Engineer: The target is ribosomal protein eL8/eL30/eS12/Gadd45 domain-containing protein, from Pseudocrenilabrinae, possibly just one domain of it.

Target sequence: MTTDLSPTTSSSSLESSSTQKKMETISQTLEHVLVTAHHQNCLTVGVYESAKFLNEYPDGAVLCVLALDEEDEDDAALQIHFKLLQAFCYDNYLDILRVTGMRRLAQLLEETSNRSESRDLHCILVTILQCEALQQVARFCEESRHRYECLPHLELQDR

Starting minibinder: SSRSLNVELEDEDGEPYEIPVPERYLLGFVRDLAEILRREGEDEVAEELEELAEKLERGEEGVIEELEEVMEENAEVFGKYFRGVRRR

Structure prediction before any mutation:
């Protein structure tokens, strides 16, 4: 009997642990999507750059990622831009989710502290990309869609 | 029937861009905007937006045009939040 030991105490603990593993798996899958898209030059990065892209090519993106850490939550201008982008994505049936973990996100996209290469990472579009990882993220977004007022939220863990 | 409020913003370089808010999402957007502006201390503008949200909830017509007027009349307030979002 190898594993009935630690989780036998509470079914609520098991449920919480199962949900946590699902979120970690989806977060790692999203990381794979972002790295793959980055290397295939299939990302549009920046709030302005994303809005411009979507206005010109509303069917050209397959996922929108809004990135915001806790220190940015008091930034009213950013919050307003996020609300605008959210409405736009819903109107165009573009999957959208929110992430935290801006340091990890910068790592994944190979951002440096070099000012000449610094980009606005608060909004990232995945454009045309064909991969199984993206389909898993899209299914996660679809499962969460019925809750109109809440974006699906993933945390990108530092590693 | 696909009316929208076109919100004009500026990027970091001062270049204009627009994000449309379709009418069916407008109530939620106006409520969120009012809440944010109240938190920022812009109570008078927030109150105007709350009144417009009530009109939207009742299904009154012409609210997009009224919102455009409120934004134009209060351009200095909205301009604080519609310019570039990137942290420096």
């Amino acid at each position: 009997m190898t594993t009935d030991l630690s989780p036998t105490t509470s079914s609520s603990s098991l449920e919480s642990s199962s949900t946590q593993k699902k979120m970690e798996t989806i977060s790692q899958t999203l990381e794979h999507v972002l790295v793959t898209a980055h290397h295939q030059n299939c990302l549009t990065v920046g709030v302005y750059e994303s809005a411009k892209f979507l206005n010109e090519y509303p069917d050209g993106a397959v996922l929108c990622v809004l990135a915001l850490d806790e220190e940015d939550e008091d930034d009213a201008a950013l919050q307003i831009h996020f609300k605008l982008l959210q409405a736009f994505c819903y109107d165009n049936y573009l999957d959208i989710l929110r992430v935290t973990g801006m340091r990890r996100l910068a790592q994944l996209l190979e951002e440096t502290s070099n000012r000449s290469e610094s980009r606005d990472l608060h909004c990232i579009l995945v454009t045309i990309l064909q991969c199984e990882a993206l389909q898993q993220v899209a299914r996660f977004c679809e499962e969460s869609r019925h809750r109109y007022e809440c974006l699906p939220h993933l945390e990108l863990q530092d590693r | 029937s696909s009316r929208s409020l076109n919100v004009e913003l500026e990027d970091e370089d001062g270049e204009p861009y627009e994000i449309p808010v379709p009418e069916r999402y407008l109530l939620g957007f106006v409520r969120d905007l009012a809440e944010i502006l109240r938190r920022e201390g812009e109570d008078e503008v927030a109150e105007e937006l709350e009144e417009l949200a009530e009109k939207l909830e009742r299904g009154e017509e012409g609210v997009i045009e009224e919102l455009e007027e409120v934004m134009e009349e209060n351009a200095e307030v909205f301009g604080k939040y519609f310019r570039g979002v990137r942290r420096r």

Analyst: All structures and binding verdicts here come from computation, not measurement.

Engineer: Binder P22 packs against target D91, R24 forms a salt bridge with it, and R83 grazes target H81. What's the effect of P22L+R24Y+R83H?

Analyst: Negative, and strongly so in the prediction. No reliable pose emerges. Losing the charge pair may contribute, but the substitutions can't be separated.

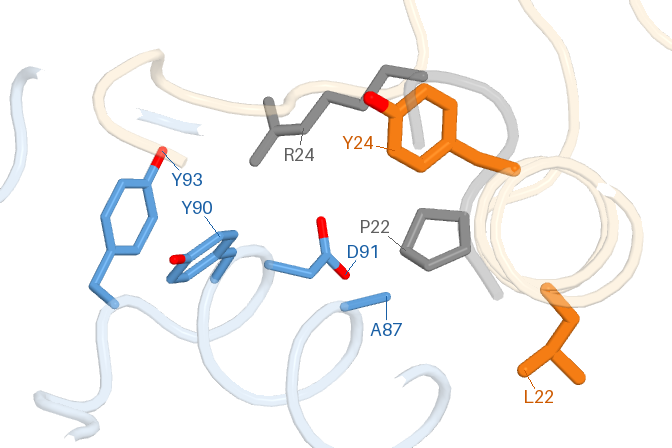
P22L and R24Y overlaid on the earlier pose near target D91 and Y93, with old side chains gray, new ones orange and target residues blue. Each close-up shows one of several predicted models, with close polar atoms joined by dashes; the text follows the consensus of the predictions, so the two can differ.

Engineer: Binder D32 makes a salt bridge to target K83, and R86 brushes target D120. Would D32N+R86I hurt?

Analyst: Yes, it's predicted to hurt badly, again leaving the placement uncertain. Neutral asparagine can't pair charges with lysine, a plausible cost, though R86I may share the blame.

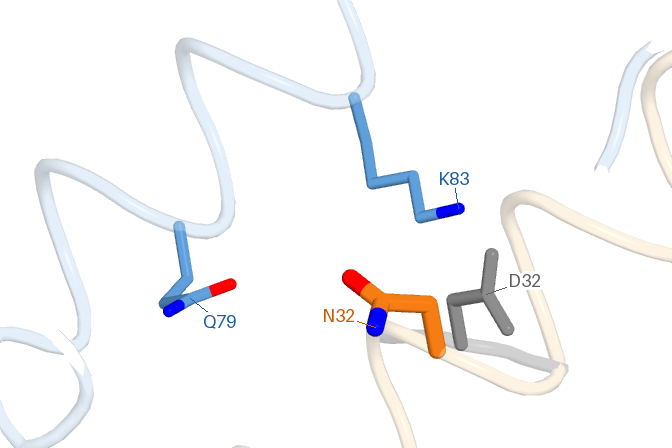
D32N beside target Q79 and K83.

Engineer: Binder E18 hydrogen-bonds to target N55 through its backbone, while L27 has no steady contact. True or false: E18T+L27E weakens binding.

Analyst: False, predicted binding strengthens, and this becomes the parent sequence. T18 keeps the backbone bond, and E27 stays off the target. Binder D11 gains a salt bridge to target K52, and binder V85 a backbone bond to target Y48. Threonine suits strands, so it may steady this one.

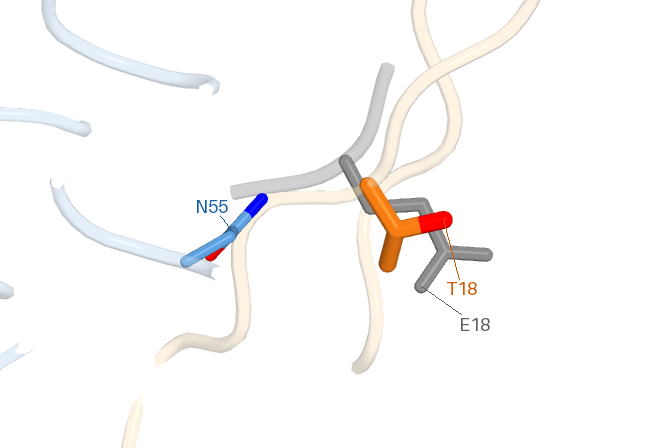
E18T next to target N55.

Engineer: Binder P22 rests on target D91, G28 has no regular partner, and V85 touches target A77 besides bonding to Y48. Before I order P22G+G28V+V85T, does it hurt?

Analyst: No, it's predicted to help, so all three join the parent sequence. G22 hardly reaches D91, V28 makes no steady contact, and T85 keeps the Y48 bond. Binder R24 now hydrogen-bonds to target Y93. Perhaps glycine lets that loop resettle, but no substitution earns individual credit.

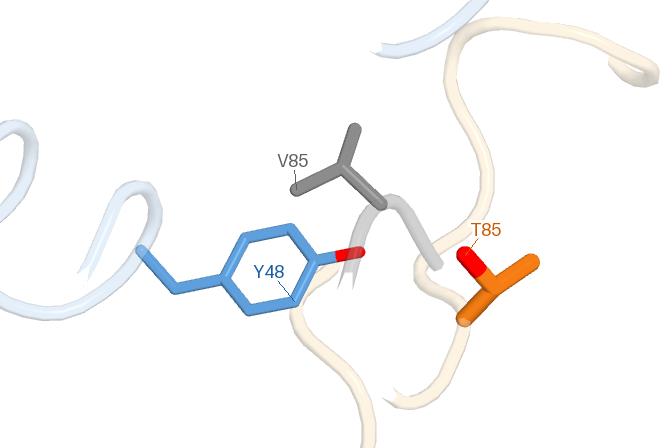
V85T near target Y48, with the old binder overlaid on the new pose.

Engineer: Binder E40 sits against target A76, and R83 has no lasting contact. Tell me plainly whether E40D+R83K helps or harms.

Analyst: Neither, in the prediction, so the parent sequence stays. D40 still reaches A76, and K83 of the binder remains unengaged. Both swaps preserve charge, which probably makes them easy to accommodate.

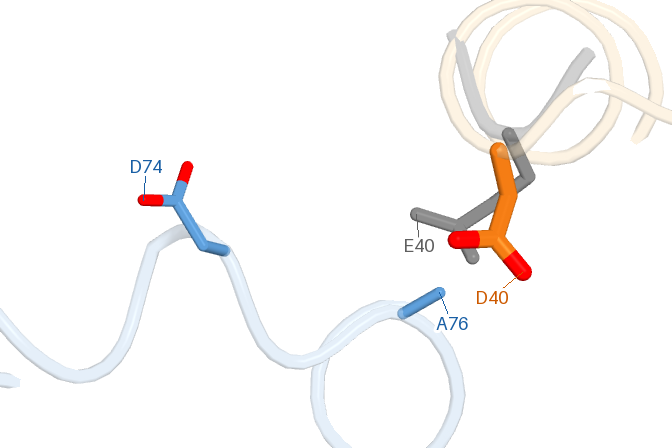
E40D near target D74 and A76.

Engineer: Binder L9 packs on target H81 and L84, E10 skims Y48, and I36 covers A76, Q79 and I80. L9Y+E10Q+I36S: good idea or bad?

Analyst: Bad idea; predicted binding drops. Y9 and Q10 keep the same partners, but S36 retains only I80. The pose shifts, and a salt bridge the parent sequence makes between binder R87 and target D75 disappears. Small, polar serine probably covers this patch poorly.

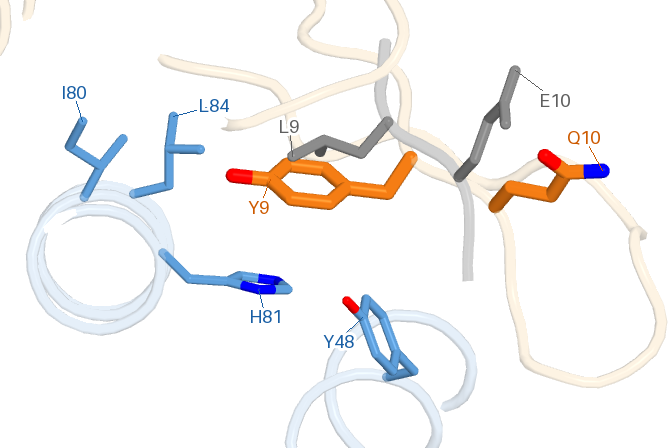
L9Y and E10Q among target Y48, I80, H81 and L84.

Engineer: Binder Y17 lies against target Y48, A51 and K52 and hydrogen-bonds to H81, while R24 engages target Y93. What's the effect of Y17F+R24M?

Analyst: Neutral, as modelled, and it isn't kept. In a shifted pose, F17 touches target A51, K52 and N55, and M24 barely meets D91. Several contacts go, including the R87 salt bridge. New backbone bonds, from binder G22 to target D91 and binder Y81 to target H81, may compensate.

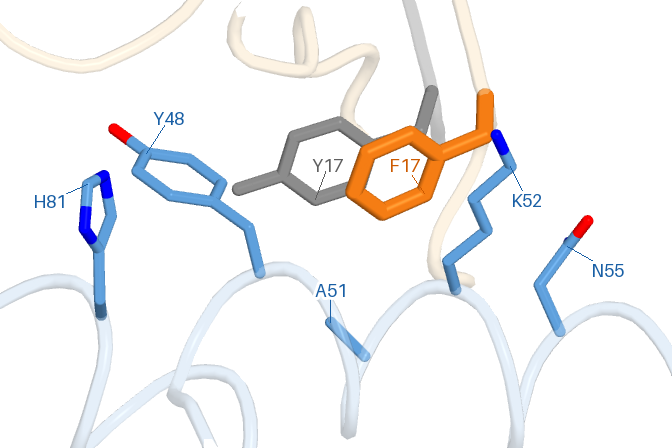
Y17F with target Y48, A51, K52, N55 and H81.

Engineer: Binder G22 grazes target D91. R87 packs on target Y48, L78 and D120 and pairs with D75. Would G22P+R87E hurt?

Analyst: Yes, binding is expected to weaken. The pose moves, P22 packs on D91, and binder R24 trades its Y93 bond for a D91 salt bridge. E87 has no steady contact, plausibly because the target's aspartates repel it, though restoring proline may also cost something.

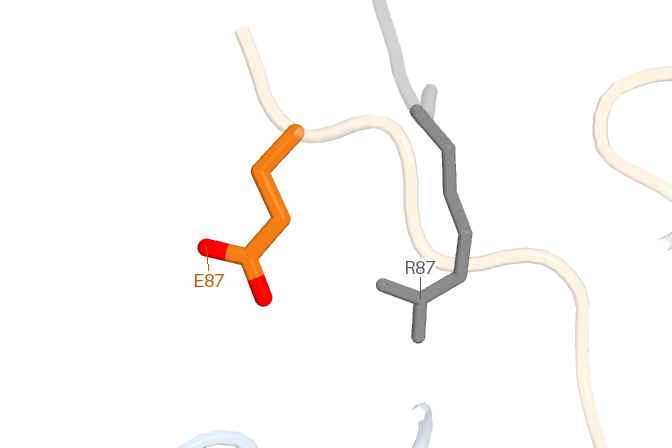
R87E, with the old binder overlaid on the new pose and no target residue close enough to draw.

Engineer: Binder E15 lacks a steady partner, Y25 packs on target A87, Y90 and D91, and T85 bonds to Y48. True or false: E15V+Y25M+T85V weakens binding.

Analyst: False; predicted binding barely shifts, and the parent sequence stands. Neither valine holds a contact, and the R87 salt bridge goes, but binder G22 bonds to D91. M25 keeps tyrosine's partners and adds target Y148, suggesting that a flexible hydrophobic chain can replace the ring.

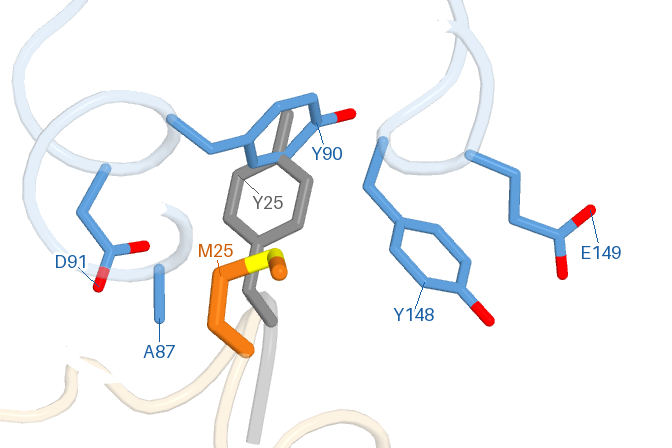
Y25M with target A87, Y90, D91, Y148 and E149.

Engineer: Binder E12 leans on target Y48, and I36 on A76, Q79 and I80. Before E12R+I36L goes on the order sheet, does it hurt?

Analyst: Yes, predicted binding suffers greatly. R12 scarcely touches Y48, L36 loses A76, and the R87 salt bridge breaks. Leucine's different branching may fit poorly, although the charge reversal could matter too.

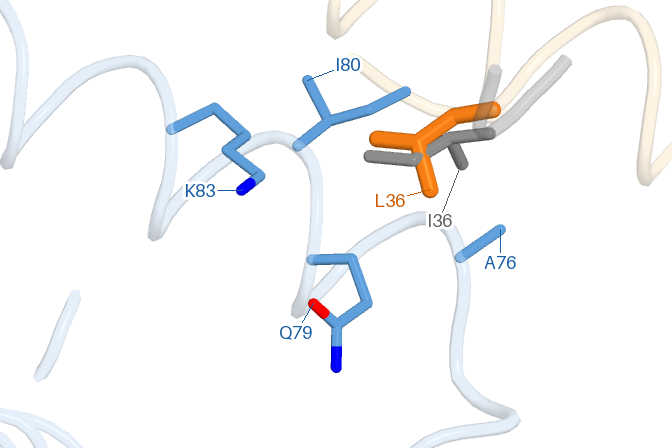
I36L against target A76, Q79, I80 and K83.

Engineer: Binder V21 brushes target L84 and A87, R24 bonds to Y93, and Y25 spans A87, Y90 and D91. Does V21A+R24T+Y25H help or harm?

Analyst: It harms, by a large predicted margin. A21 makes only glancing contacts. T24 and H25 both hydrogen-bond to target D91, but H25 leaves A87, and the Y93 bond and R87 salt bridge vanish. The new polar bonds apparently don't repay the lost packing.

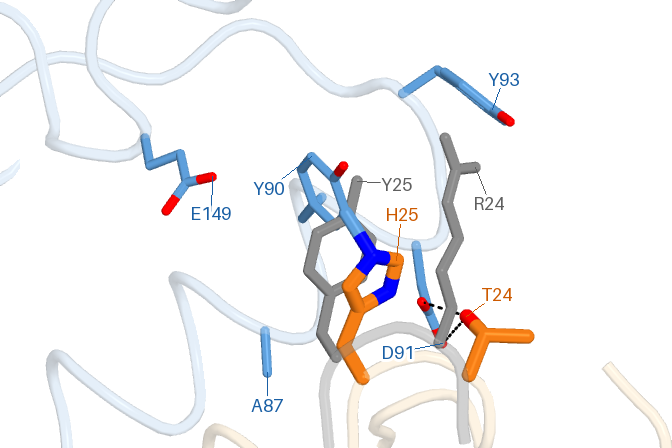
Y25H and R24T near target A87, Y90, D91, Y93 and E149.

Engineer: Binder F29 packs on target K83 and L84, and R24 on Y93. Is R24Y+F29M a good idea?

Analyst: A bad one; modelled affinity falls sharply. Y24 only grazes target Y148, and M29 keeps just L84, though binder V21 and G22 gain contacts. Since R24M was tolerated alongside Y17F, I suspect the lost ring at 29, but tyrosine at 24 may also fit badly.

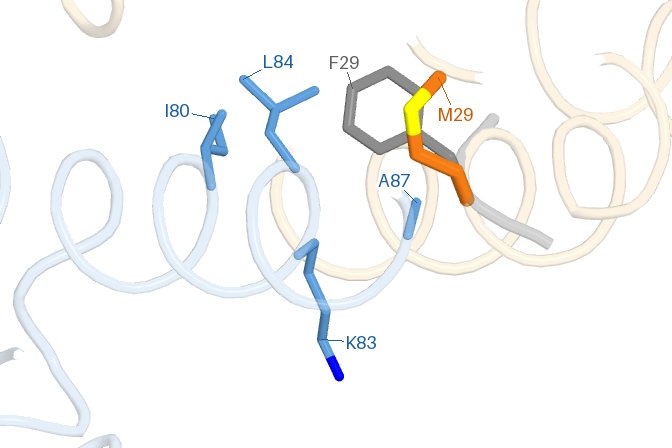
F29M beside target I80, K83, L84 and A87.

Engineer: Binder E10 skims target Y48, I36 covers A76, Q79 and I80, and R87 reaches Y48, L78, D120 and D75. Your word on E10I+I36L+R87K?

Analyst: Negative, with a large predicted loss. I10 still just skims Y48, and binder G84 gains a backbone bond there. L36 again misses A76, and K87 holds no steady contact, so charge alone seems insufficient at 87. Both I36L variants fare very poorly, which implicates leucine without isolating it.

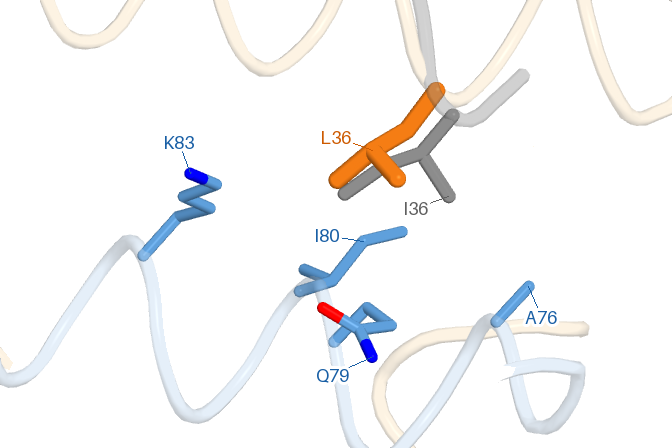
I36L with target A76, Q79, I80 and K83.

Engineer: Binder G22 hardly touches target D91, and F29 lies on K83 and L84. Would G22Y+F29L hurt?

Analyst: Yes, severely, according to the prediction. Y22 packs and bonds with D91, while binder Y25 leaves it and bonds to target Q86. L29 keeps both partners. The contacts don't explain a drop this big; leucine may fill the space less well.

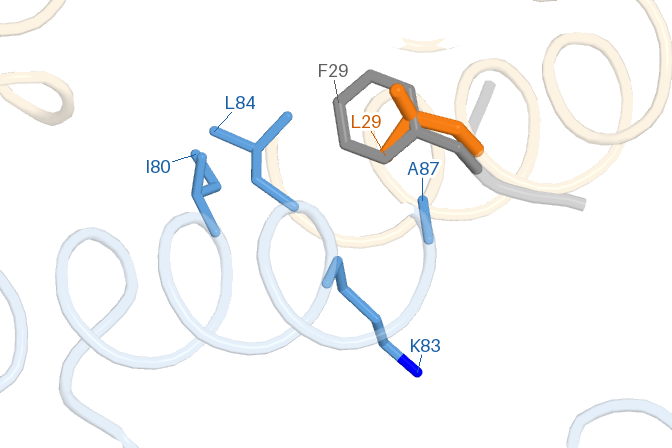
F29L near target I80, K83, L84 and A87.

Engineer: Starting again from binder R24 on target Y93 and F29 on K83 and L84, true or false: R24V+F29W weakens binding.

Analyst: True, it's predicted to be weaker, though less drastically than the other variants at 29. V24 barely reaches target D91, binder G22 bonds to it, and W29 keeps both partners. An aromatic ring may suit this spot, but the accompanying substitutions cloud the comparison.

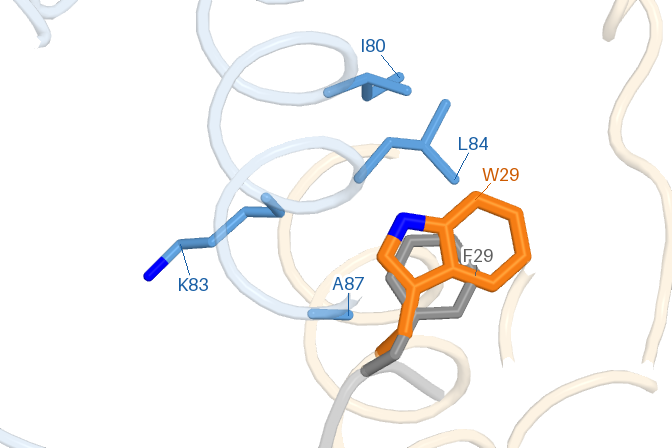
F29W alongside target I80, K83, L84 and A87.

Engineer: Which design is best overall?

Analyst: The one carrying E18T+P22G+L27E+G28V+V85T, predicted to bind far better than the start, with a confidently modelled interface.

Final sequence: SSRSLNVELEDEDGEPYTIPVGERYLEVFVRDLAEILRREGEDEVAEELEELAEKLERGEEGVIEELEEVMEENAEVFGKYFRGTRRR

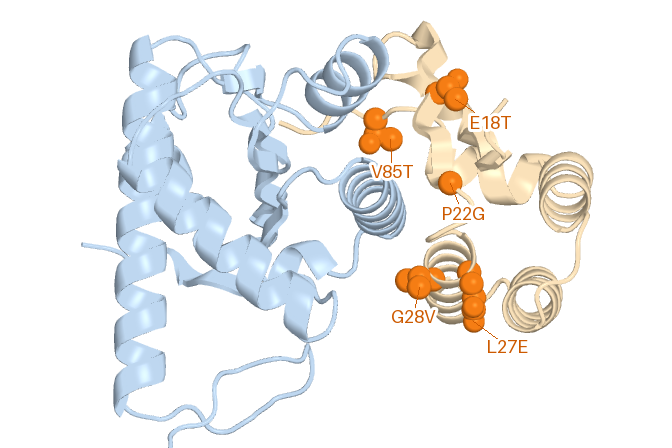
The final complex, with the target pale blue, the binder pale orange and side chains that differ from the start as orange spheres.

Engineer: So what does this target want from a binder?

Analyst: The predictions favor hydrophobic cover over target I80, H81, L84 and F88, supplied by binder V7, L9, I19, P20, F29, L33, I36, Y81 and F82. Phenylalanine at 29 and isoleucine at 36 look preferable, as does tyrosine or methionine at 25, with Y17 resting on target Y48 and A51.

Around that core, they favor binder D11 and D32 facing target K52 and K83, and binder R87 near target D75, although its salt bridge alone seems dispensable. Binder T18 and T85 add backbone bonds to target N55 and Y48, and G22 with R24 suits the edge near target Y93.

They argue against leucine or serine at 36, replacing F29 or R87, neutralizing D32, and shrinking 21, 24 and 25 together. Every variant combines substitutions, so these preferences remain inferences.